Scientist: An aspartate on a helix marks this site, with a strand and several loops nearby. The target is a proteinase inhibitor from bdelloid rotifers, possibly a single domain of it, and the binder is a nanobody. Numbering runs sequentially along each chain, without an antibody scheme.

The target sequence is MPTSTTKTCWPELVGKTGDEAVQLIKEESGLSKVHVCGPGSRTTRDIDDERVRVYVDENNQVTTEPSVG

The starting nanobody is QVQLVESGGGSVQAGGSLRLSCAASGVTRPIYSMGWFRQAPGKQREFVAAINVDSGSTYYADSVKGRFTITRDNAKNTMYLQMDSLKPEDTAVYYCNALIWNEYYEGDLYWGQGTQVTVSS

Predicted starting complex, target first:
């Protein structure tokens, strides 16, 4: 079976600012690879179980629930 | 290299006012947002306010709405936090931050070193 039941997604952060989202995810998860991704960002298609991408619109609001990957 | 420097902290009596400044230097890429967090002893760092650079939209924690105002000088990479009607529970180290786009339009979060605000009853 896979590892722990550690939290891997943050649906409650949709609509928050990118600043709030990044800080909260780092505090809750302990992960350091937490980045804001804006409209026009090009992201790799790889999967990284130590990374969270926080997608925001042009108004600093999170648009998609952040998740590990 | 990016450097954020806070200033304007100090001691004030309850009901008083302070104005914090945050100057960004070494910025070679566009800033997406700038903001303020604070940390009181023994507590986690908490969000205070943020401003989106392009839209000018502002955001505030509920605990400071109506008392604090964030503004930015569009001609300079400098942000301000006007703090009015200060209360002892506002005592904390205040940190400015910035989300700055890299060449792939990923926003990296940068922090200042903090400025102490102390509100006496």
């Amino acid at each position: 079976m896979p590892t722990s039941t550690t939290k891997t997604c943050w649906p409650e952060l949709v609509g928050k600012t990118g600043d709030e989202a990044v800080q909260l995810i780092k505090e809750e998860s302990g992960l350091s690879k937490v980045h804001v991704c804006g409209p026009g960002s090009r992201t790799t298609r790889d999967i990284d179980d130590e990374r969270v991408r926080v997608y925001v619109d042009e108004n600093n609001q999170v648009t998609t629930e952040p998740s590990v990957g | 290299q990016v450097q954020l420097v806070e200033s304007g902290g100090g001691s004030v009596q309850a009901g008083g006012s302070l104005r914090l400044s945050c100057a960004a230097s070494g910025v070679t890429r566009p800033i997406y947002s700038m903001g303020w967090f604070r940390q009181a002893p023994g507590k986690q760092r908490e969000f205070v306010a943020a401003i989106n650079v392009d839209s000018g939209s502002t955001y505030y924690a509920d605990s400071v709405k109506g008392r604090f105002t964030i503004t930015r000088d569009n001609a300079k990479n400098t942000m301000y936090l006007q703090m009015d009607s200060l209360k002892p529970e506002d005592t904390a180290v205040y940190y400015c931050n910035a989300l700055i786009w890299n060449e792939y339009y990923e926003g990296d979060l940068y922090w200042g070193q903090g400025t102490q605000v102390t509100v006496s009853s």

Colleague: That aspartate is the target's Asp19. All the complexes here are computed models, so structures and outcomes alike are predictions rather than measurements. Each design is compared with the parent sequence, the best one so far.

Scientist: Does changing Gly107 to Ile, in the binder's CDR3, reduce its affinity for the target?

Colleague: Yes, predicted affinity decreases. The glycine forms a backbone-to-backbone hydrogen bond with the target's Val36, on a strand. With isoleucine, no reliable binding pose emerges. Its branched side chain may keep the backbones from approaching closely.

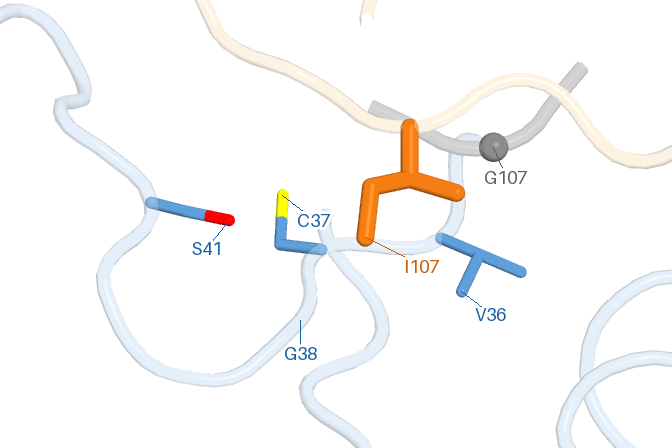
Gly107 to Ile near the target's Val36 and Cys37, with the old side chain gray, the new one orange and target residues blue. Dashes in these pictures mark polar contacts in a single prediction; the text counts only contacts that most of the models share.

Scientist: Is Gly107 to Trp a neutral change as far as binding goes?

Colleague: No, it's predicted to be detrimental. The placement of the nanobody is again uncertain. An indole offers plenty of surface to bury, but probably finds little room beside the backbone bond to the target's Val36.

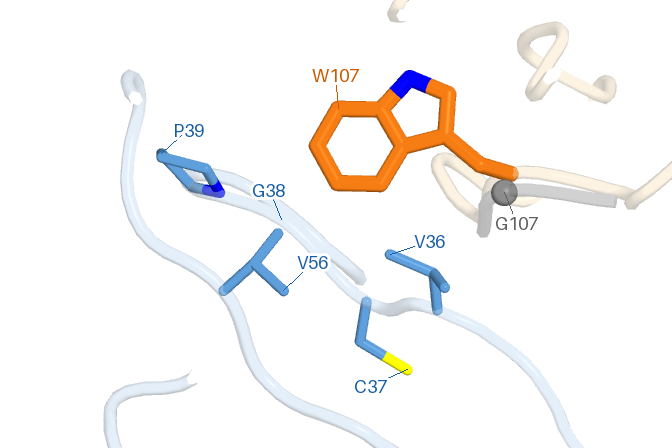
Gly107 to Trp near the target's Val36, Pro39 and Val56.

Scientist: Does Tyr32 to Arg, in CDR1, strengthen or weaken the complex?

Colleague: It weakens the modelled complex. The tyrosine rests against the target's Val56 and Asn60 and hydrogen bonds to the backbone of Asp57 and Asn60. The arginine design has no dependable pose. Arginine can donate hydrogen bonds, but presumably cannot replace a rigid ring that both packs and positions a hydroxyl.

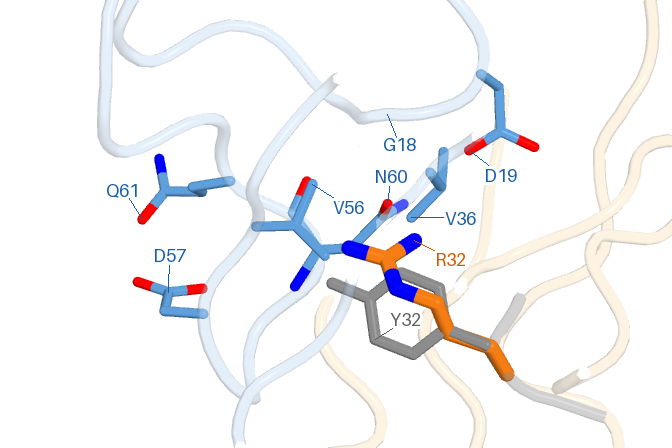
Tyr32 to Arg, laid onto the parent's pose, near the target's Val56, Asp57 and Asn60.

Scientist: Tell me whether the Tyr32 to Lys variant gains or loses affinity.

Colleague: It loses predicted affinity, and its docking is unresolved too. Although the target's Asp57 and Glu58 are acidic, tyrosine's bonds to that loop go to the backbone. Shape and hydrogen-bond geometry seem to matter more here than complementary charge.

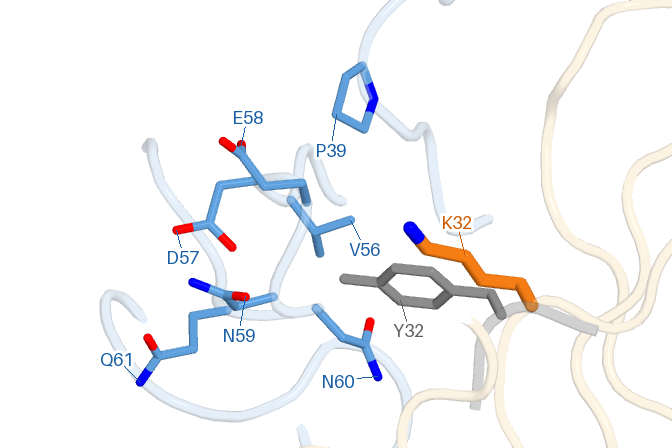
Tyr32 to Lys near the target's Val56, Asp57, Glu58 and Asn60.

Scientist: Does Gly107 to Tyr lower the binder's affinity?

Colleague: Yes, affinity is expected to fall. No convincing arrangement replaces the one in which glycine bonds to the target's Val36. As with isoleucine and tryptophan, crowding against the strand is a plausible cause.

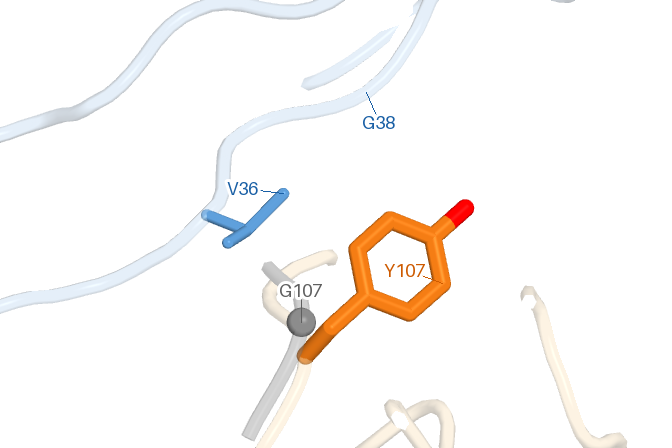
Gly107 to Tyr near the target's Val36 and Gly38.

Scientist: Is Tyr104 to Phe, in CDR3, neutral for binding?

Colleague: No, it's predicted to be beneficial, and Phe104 enters the parent sequence. The tyrosine only grazes the target's Ser41 and Arg42, and phenylalanine makes no lasting contact at all. The contacts don't explain why removing the hydroxyl helps.

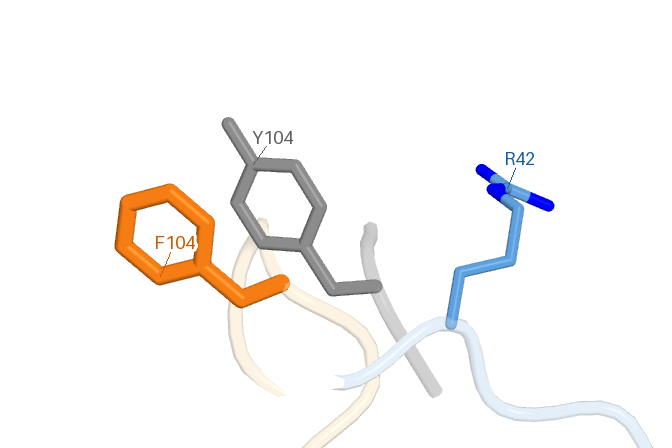
Tyr104 to Phe near the target's Arg42.

Scientist: Does Ser33 to Gln, in CDR1, make the complex stronger or weaker?

Colleague: Much weaker, by prediction. The serine hydrogen bonds to the target's Asp19, whereas the glutamine design has no trustworthy pose. Glutamine can also donate to a carboxylate, but it is probably too long for a gap that serine already spans.

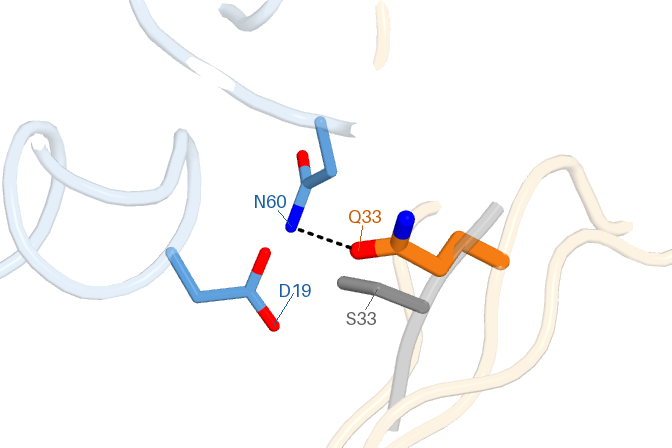
Ser33 to Gln near the target's Asp19 and Asn60.

Scientist: Tell me whether Ser33 to Lys gains or loses affinity.

Colleague: It loses a great deal of computed affinity. A salt bridge to the target's Asp19 is conceivable in place of serine's hydrogen bond, but no settled complex appears. Both longer side chains fare badly, which suggests that space is limiting.

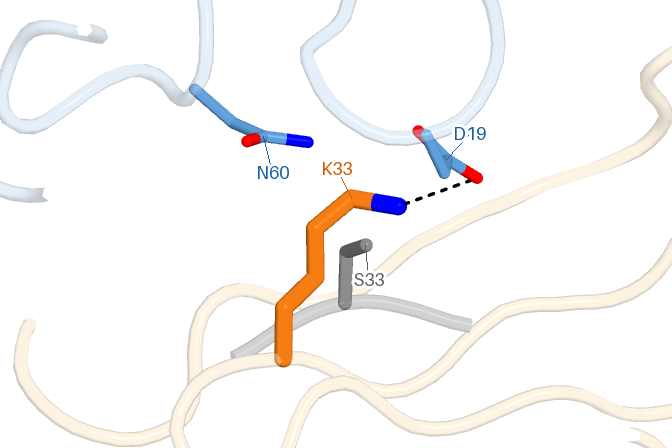
Ser33 to Lys near the target's Asp19 and Asn60.

Scientist: Does Asp108 to Glu, in CDR3, reduce affinity?

Colleague: Yes, predicted affinity drops sharply. The aspartate hydrogen bonds to the target's His35, on the same strand as Val36. With glutamate, the binding mode becomes uncertain. The extra methylene may leave the carboxylate poorly placed, carrying the cost of a charge without a well-aligned partner.

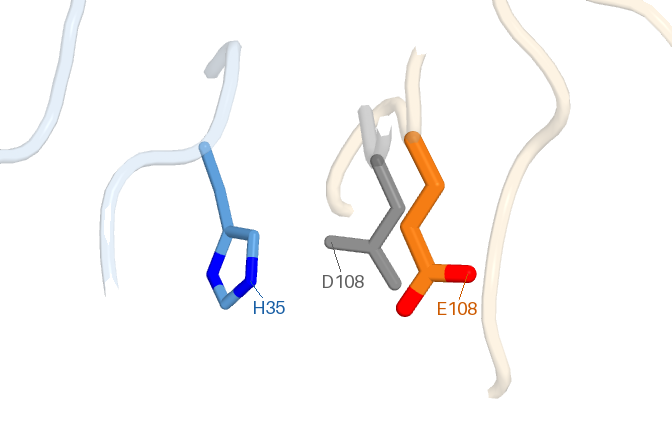
Asp108 to Glu near the target's His35.

Scientist: Is Ser55 to Arg, in CDR2, a neutral change?

Colleague: No, it's detrimental in the prediction. Like serine, arginine hydrogen bonds to the target's Asn59, and it adds packing against Glu58 and Asn59. The binder's Ser57 also gains a bond to that asparagine. These additions don't account for the loss, though immobilizing a long, flexible side chain may cost more than it returns.

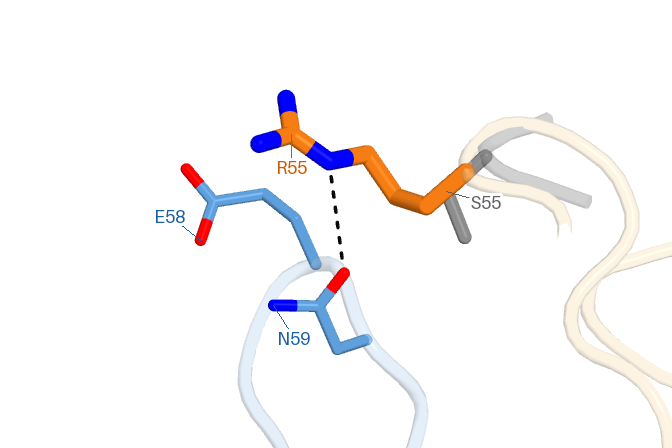
Ser55 to Arg near the target's Glu58 and Asn59.

Scientist: Does Asp108 to Tyr strengthen or weaken the complex?

Colleague: It greatly strengthens the modelled complex, so the parent sequence now carries Tyr108 alongside Phe104. The hydrogen bond to the target's His35 gives way to packing against that histidine, and the binder's Ser57 gains a bond to the target's Asn59. An uncharged side chain may suit this spot because an acid must give up favorable contacts with water to sit there.

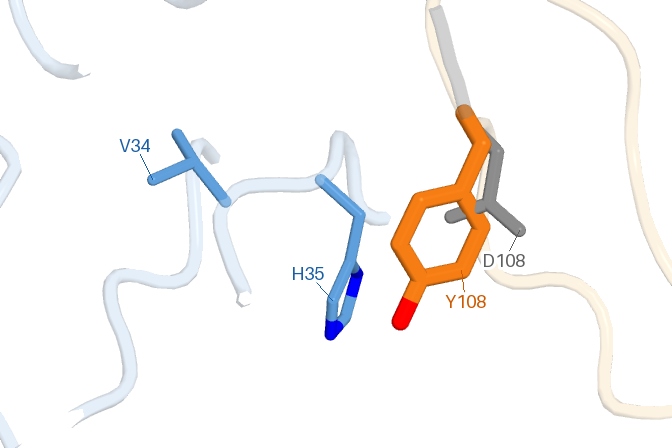
Asp108 to Tyr near the target's Val34 and His35.

Scientist: Tell me whether the Tyr59 to Lys variant, in CDR2, gains or loses affinity.

Colleague: It gains predicted affinity, and Lys59 is carried forward. The tyrosine lies against the target's Thr17, Asn59 and Gln61 and bonds to the Asn59 backbone. Lysine keeps the Thr17 contact but bonds to the backbone of the target's Gly15, plausibly because its flexible chain can bring an amine to that carbonyl.

The rest of CDR2 adjusts. The binder's Ser55 gains a bond to the target's Glu58 backbone, Ser57 switches from bonding to packing with the target's Asn59, and Asn52 stops packing against the target's Asn59 and Asn60. The benefit may reflect this whole rearrangement.

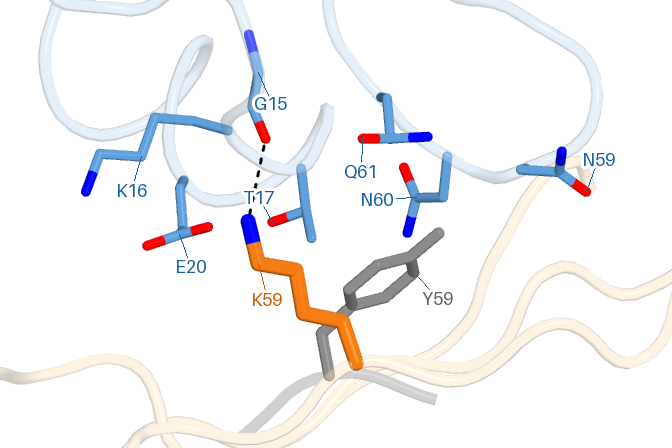
Tyr59 to Lys near the target's Gly15, Thr17, Asn59 and Gln61.

Scientist: Does Leu109 to Phe, in CDR3, reduce the binder's affinity?

Colleague: Yes, the expected decrease is large. Leucine nestles against Asp19, Val22 and Gln23 on the target's helix, while the phenylalanine design cannot be placed with confidence. Both residues are hydrophobic, so the larger, flat ring is probably the wrong shape for that surface.

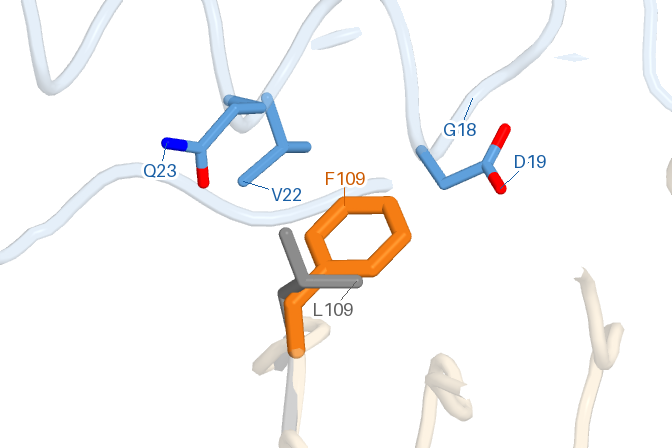
Leu109 to Phe, laid onto the parent's pose, near the target's Asp19, Val22 and Gln23.

Scientist: Is Gly107 to Ala neutral as far as binding goes?

Colleague: Yes, about neutral in the prediction, and the parent sequence keeps glycine. Alanine preserves the backbone bond to the target's Val36 and packs against that valine. Elsewhere, the binder's Asn52 regains contact with the target's Asn59, while Leu109 loses its packing and Trp111 its hydrogen bond with the target's Gln23. There appears to be room for a methyl group, with no net reward.

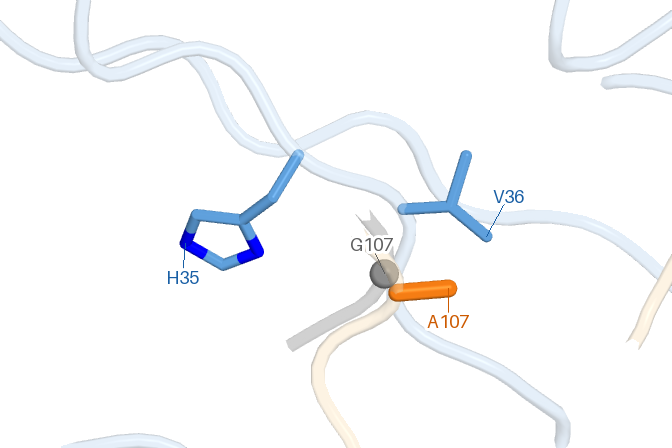
Gly107 to Ala near the target's His35 and Val36.

Scientist: Does Gly107 to Lys strengthen the complex or weaken it?

Colleague: It weakens the computed complex severely, leaving no credible pose in which to trace the bond to the target's Val36. Flexibility apparently doesn't make up for size, since every replacement here larger than alanine fares worse than glycine.

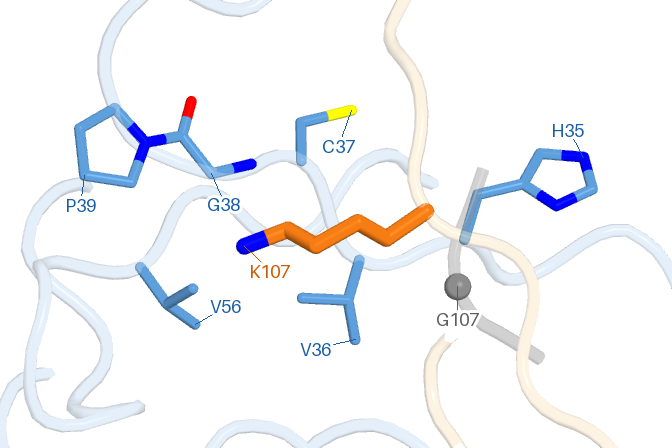
Gly107 to Lys near the target's His35, Val36 and Val56.

Scientist: Tell me whether Tyr105 to Ala, in CDR3, gains or loses affinity.

Colleague: Neither; predicted affinity is essentially unchanged, and Tyr105 stays. In the parent sequence the tyrosine merely brushes the target's Val36, as does alanine. The binder's Ser57 picks up a bond to the target's Asn59 backbone, without evident benefit. This ring seems to contribute little.

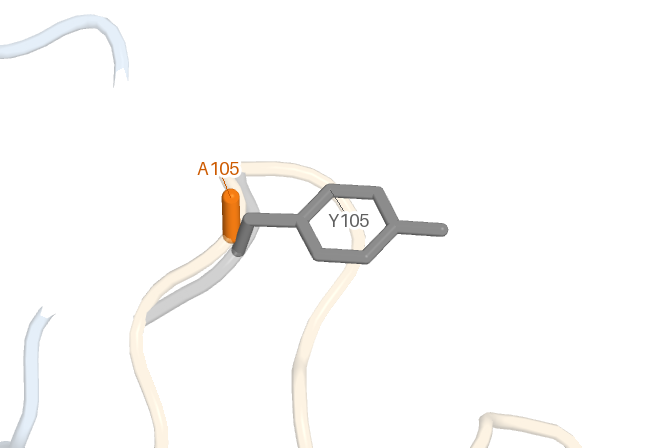
Tyr105 to Ala, with no target residue close enough to be drawn.

Scientist: Does Tyr108 to Leu reduce affinity?

Colleague: No, affinity is predicted to hold roughly steady, and the parent sequence retains tyrosine. Leucine makes only glancing contact with the target's His35, where tyrosine packs against it. That suggests the earlier gain at this position owes more to removing the acid than to adding an aromatic ring.

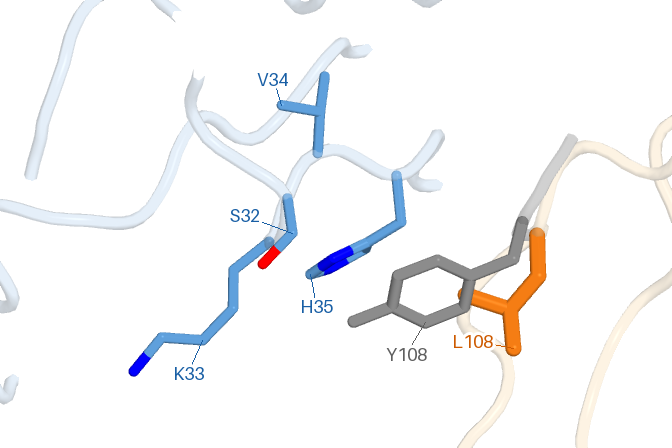
Tyr108 to Leu near the target's Lys33, Val34 and His35.

Scientist: Is the binder's Gly35 to Gln, in CDR1, a neutral change?

Colleague: No, it's predicted to be highly detrimental. Glycine hardly reaches the target's Asp19, and the glutamine design yields no well-defined complex. Glycine may be leaving space for that aspartate or for neighboring binder side chains, which glutamine would crowd.

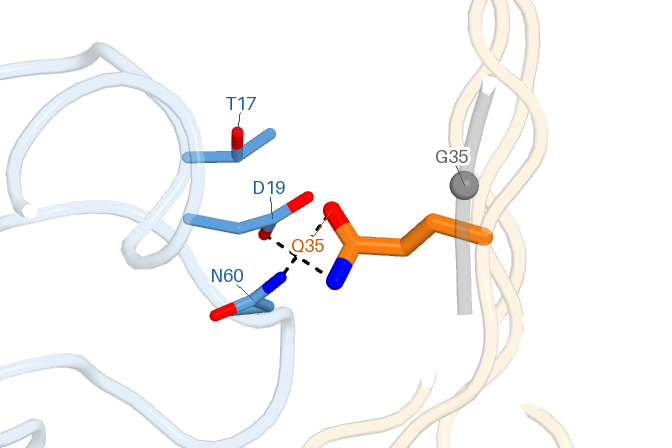
Gly35 to Gln near the target's Thr17, Asp19 and Asn60.

Scientist: Which design comes out best overall?

Colleague: The one combining Tyr104 to Phe, Asp108 to Tyr and Tyr59 to Lys. It is predicted to bind far better than the starting nanobody, with a confidently modelled interface.

Its sequence is QVQLVESGGGSVQAGGSLRLSCAASGVTRPIYSMGWFRQAPGKQREFVAAINVDSGSTKYADSVKGRFTITRDNAKNTMYLQMDSLKPEDTAVYYCNALIWNEFYEGYLYWGQGTQVTVSS

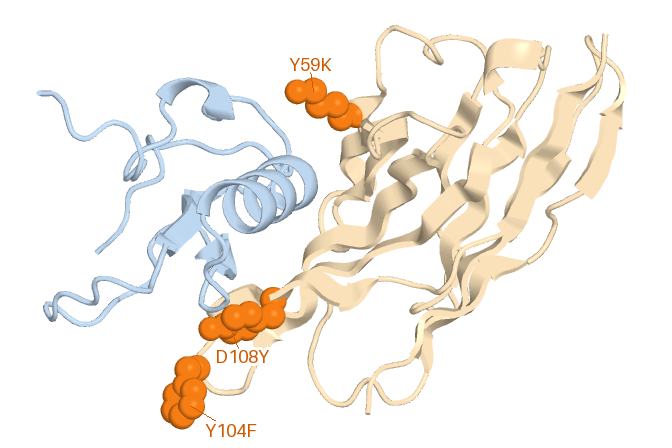
The final complex, with the target pale blue, the binder pale orange and the side chains that differ from the start as orange spheres.

Scientist: What does this target want from a binder?

Colleague: The predictions favor a close fit across its helix, strand and loops. The target's helix is covered by the binder's Phe37, Phe47, Leu99, Leu109 and Trp111, while Asn97 bonds to Asp19 and Trp111 to Gln23. Of these positions, only 109 is varied, and it prefers leucine to phenylalanine. Near the target's Asp19, small residues are favored at binder positions 33 and 35.

Along the strand, the binder's Leu99 and Trp101 pack against the target's Val36, and position 107 needs glycine or alanine, apparently to allow the backbone bond. Beside the target's His35, binder position 108 favors an uncharged tyrosine or leucine over either acid.

The target's loops offer backbone hydrogen bonds: Asp57 and Asn60 to the binder's Tyr32, Glu58 to Asn52 and Ser55, and Gly15 to Lys59. At the margin, binder position 104 prefers phenylalanine for unclear reasons, and 105 tolerates alanine.

The predictions argue against long side chains at binder positions 33 and 35, bulk at 107, and positive charge added just because the target has acids nearby. Lysine helps at 59, where it finds a backbone partner, but the basic residues tried at 32, 33, 55 and 107 all lower predicted affinity.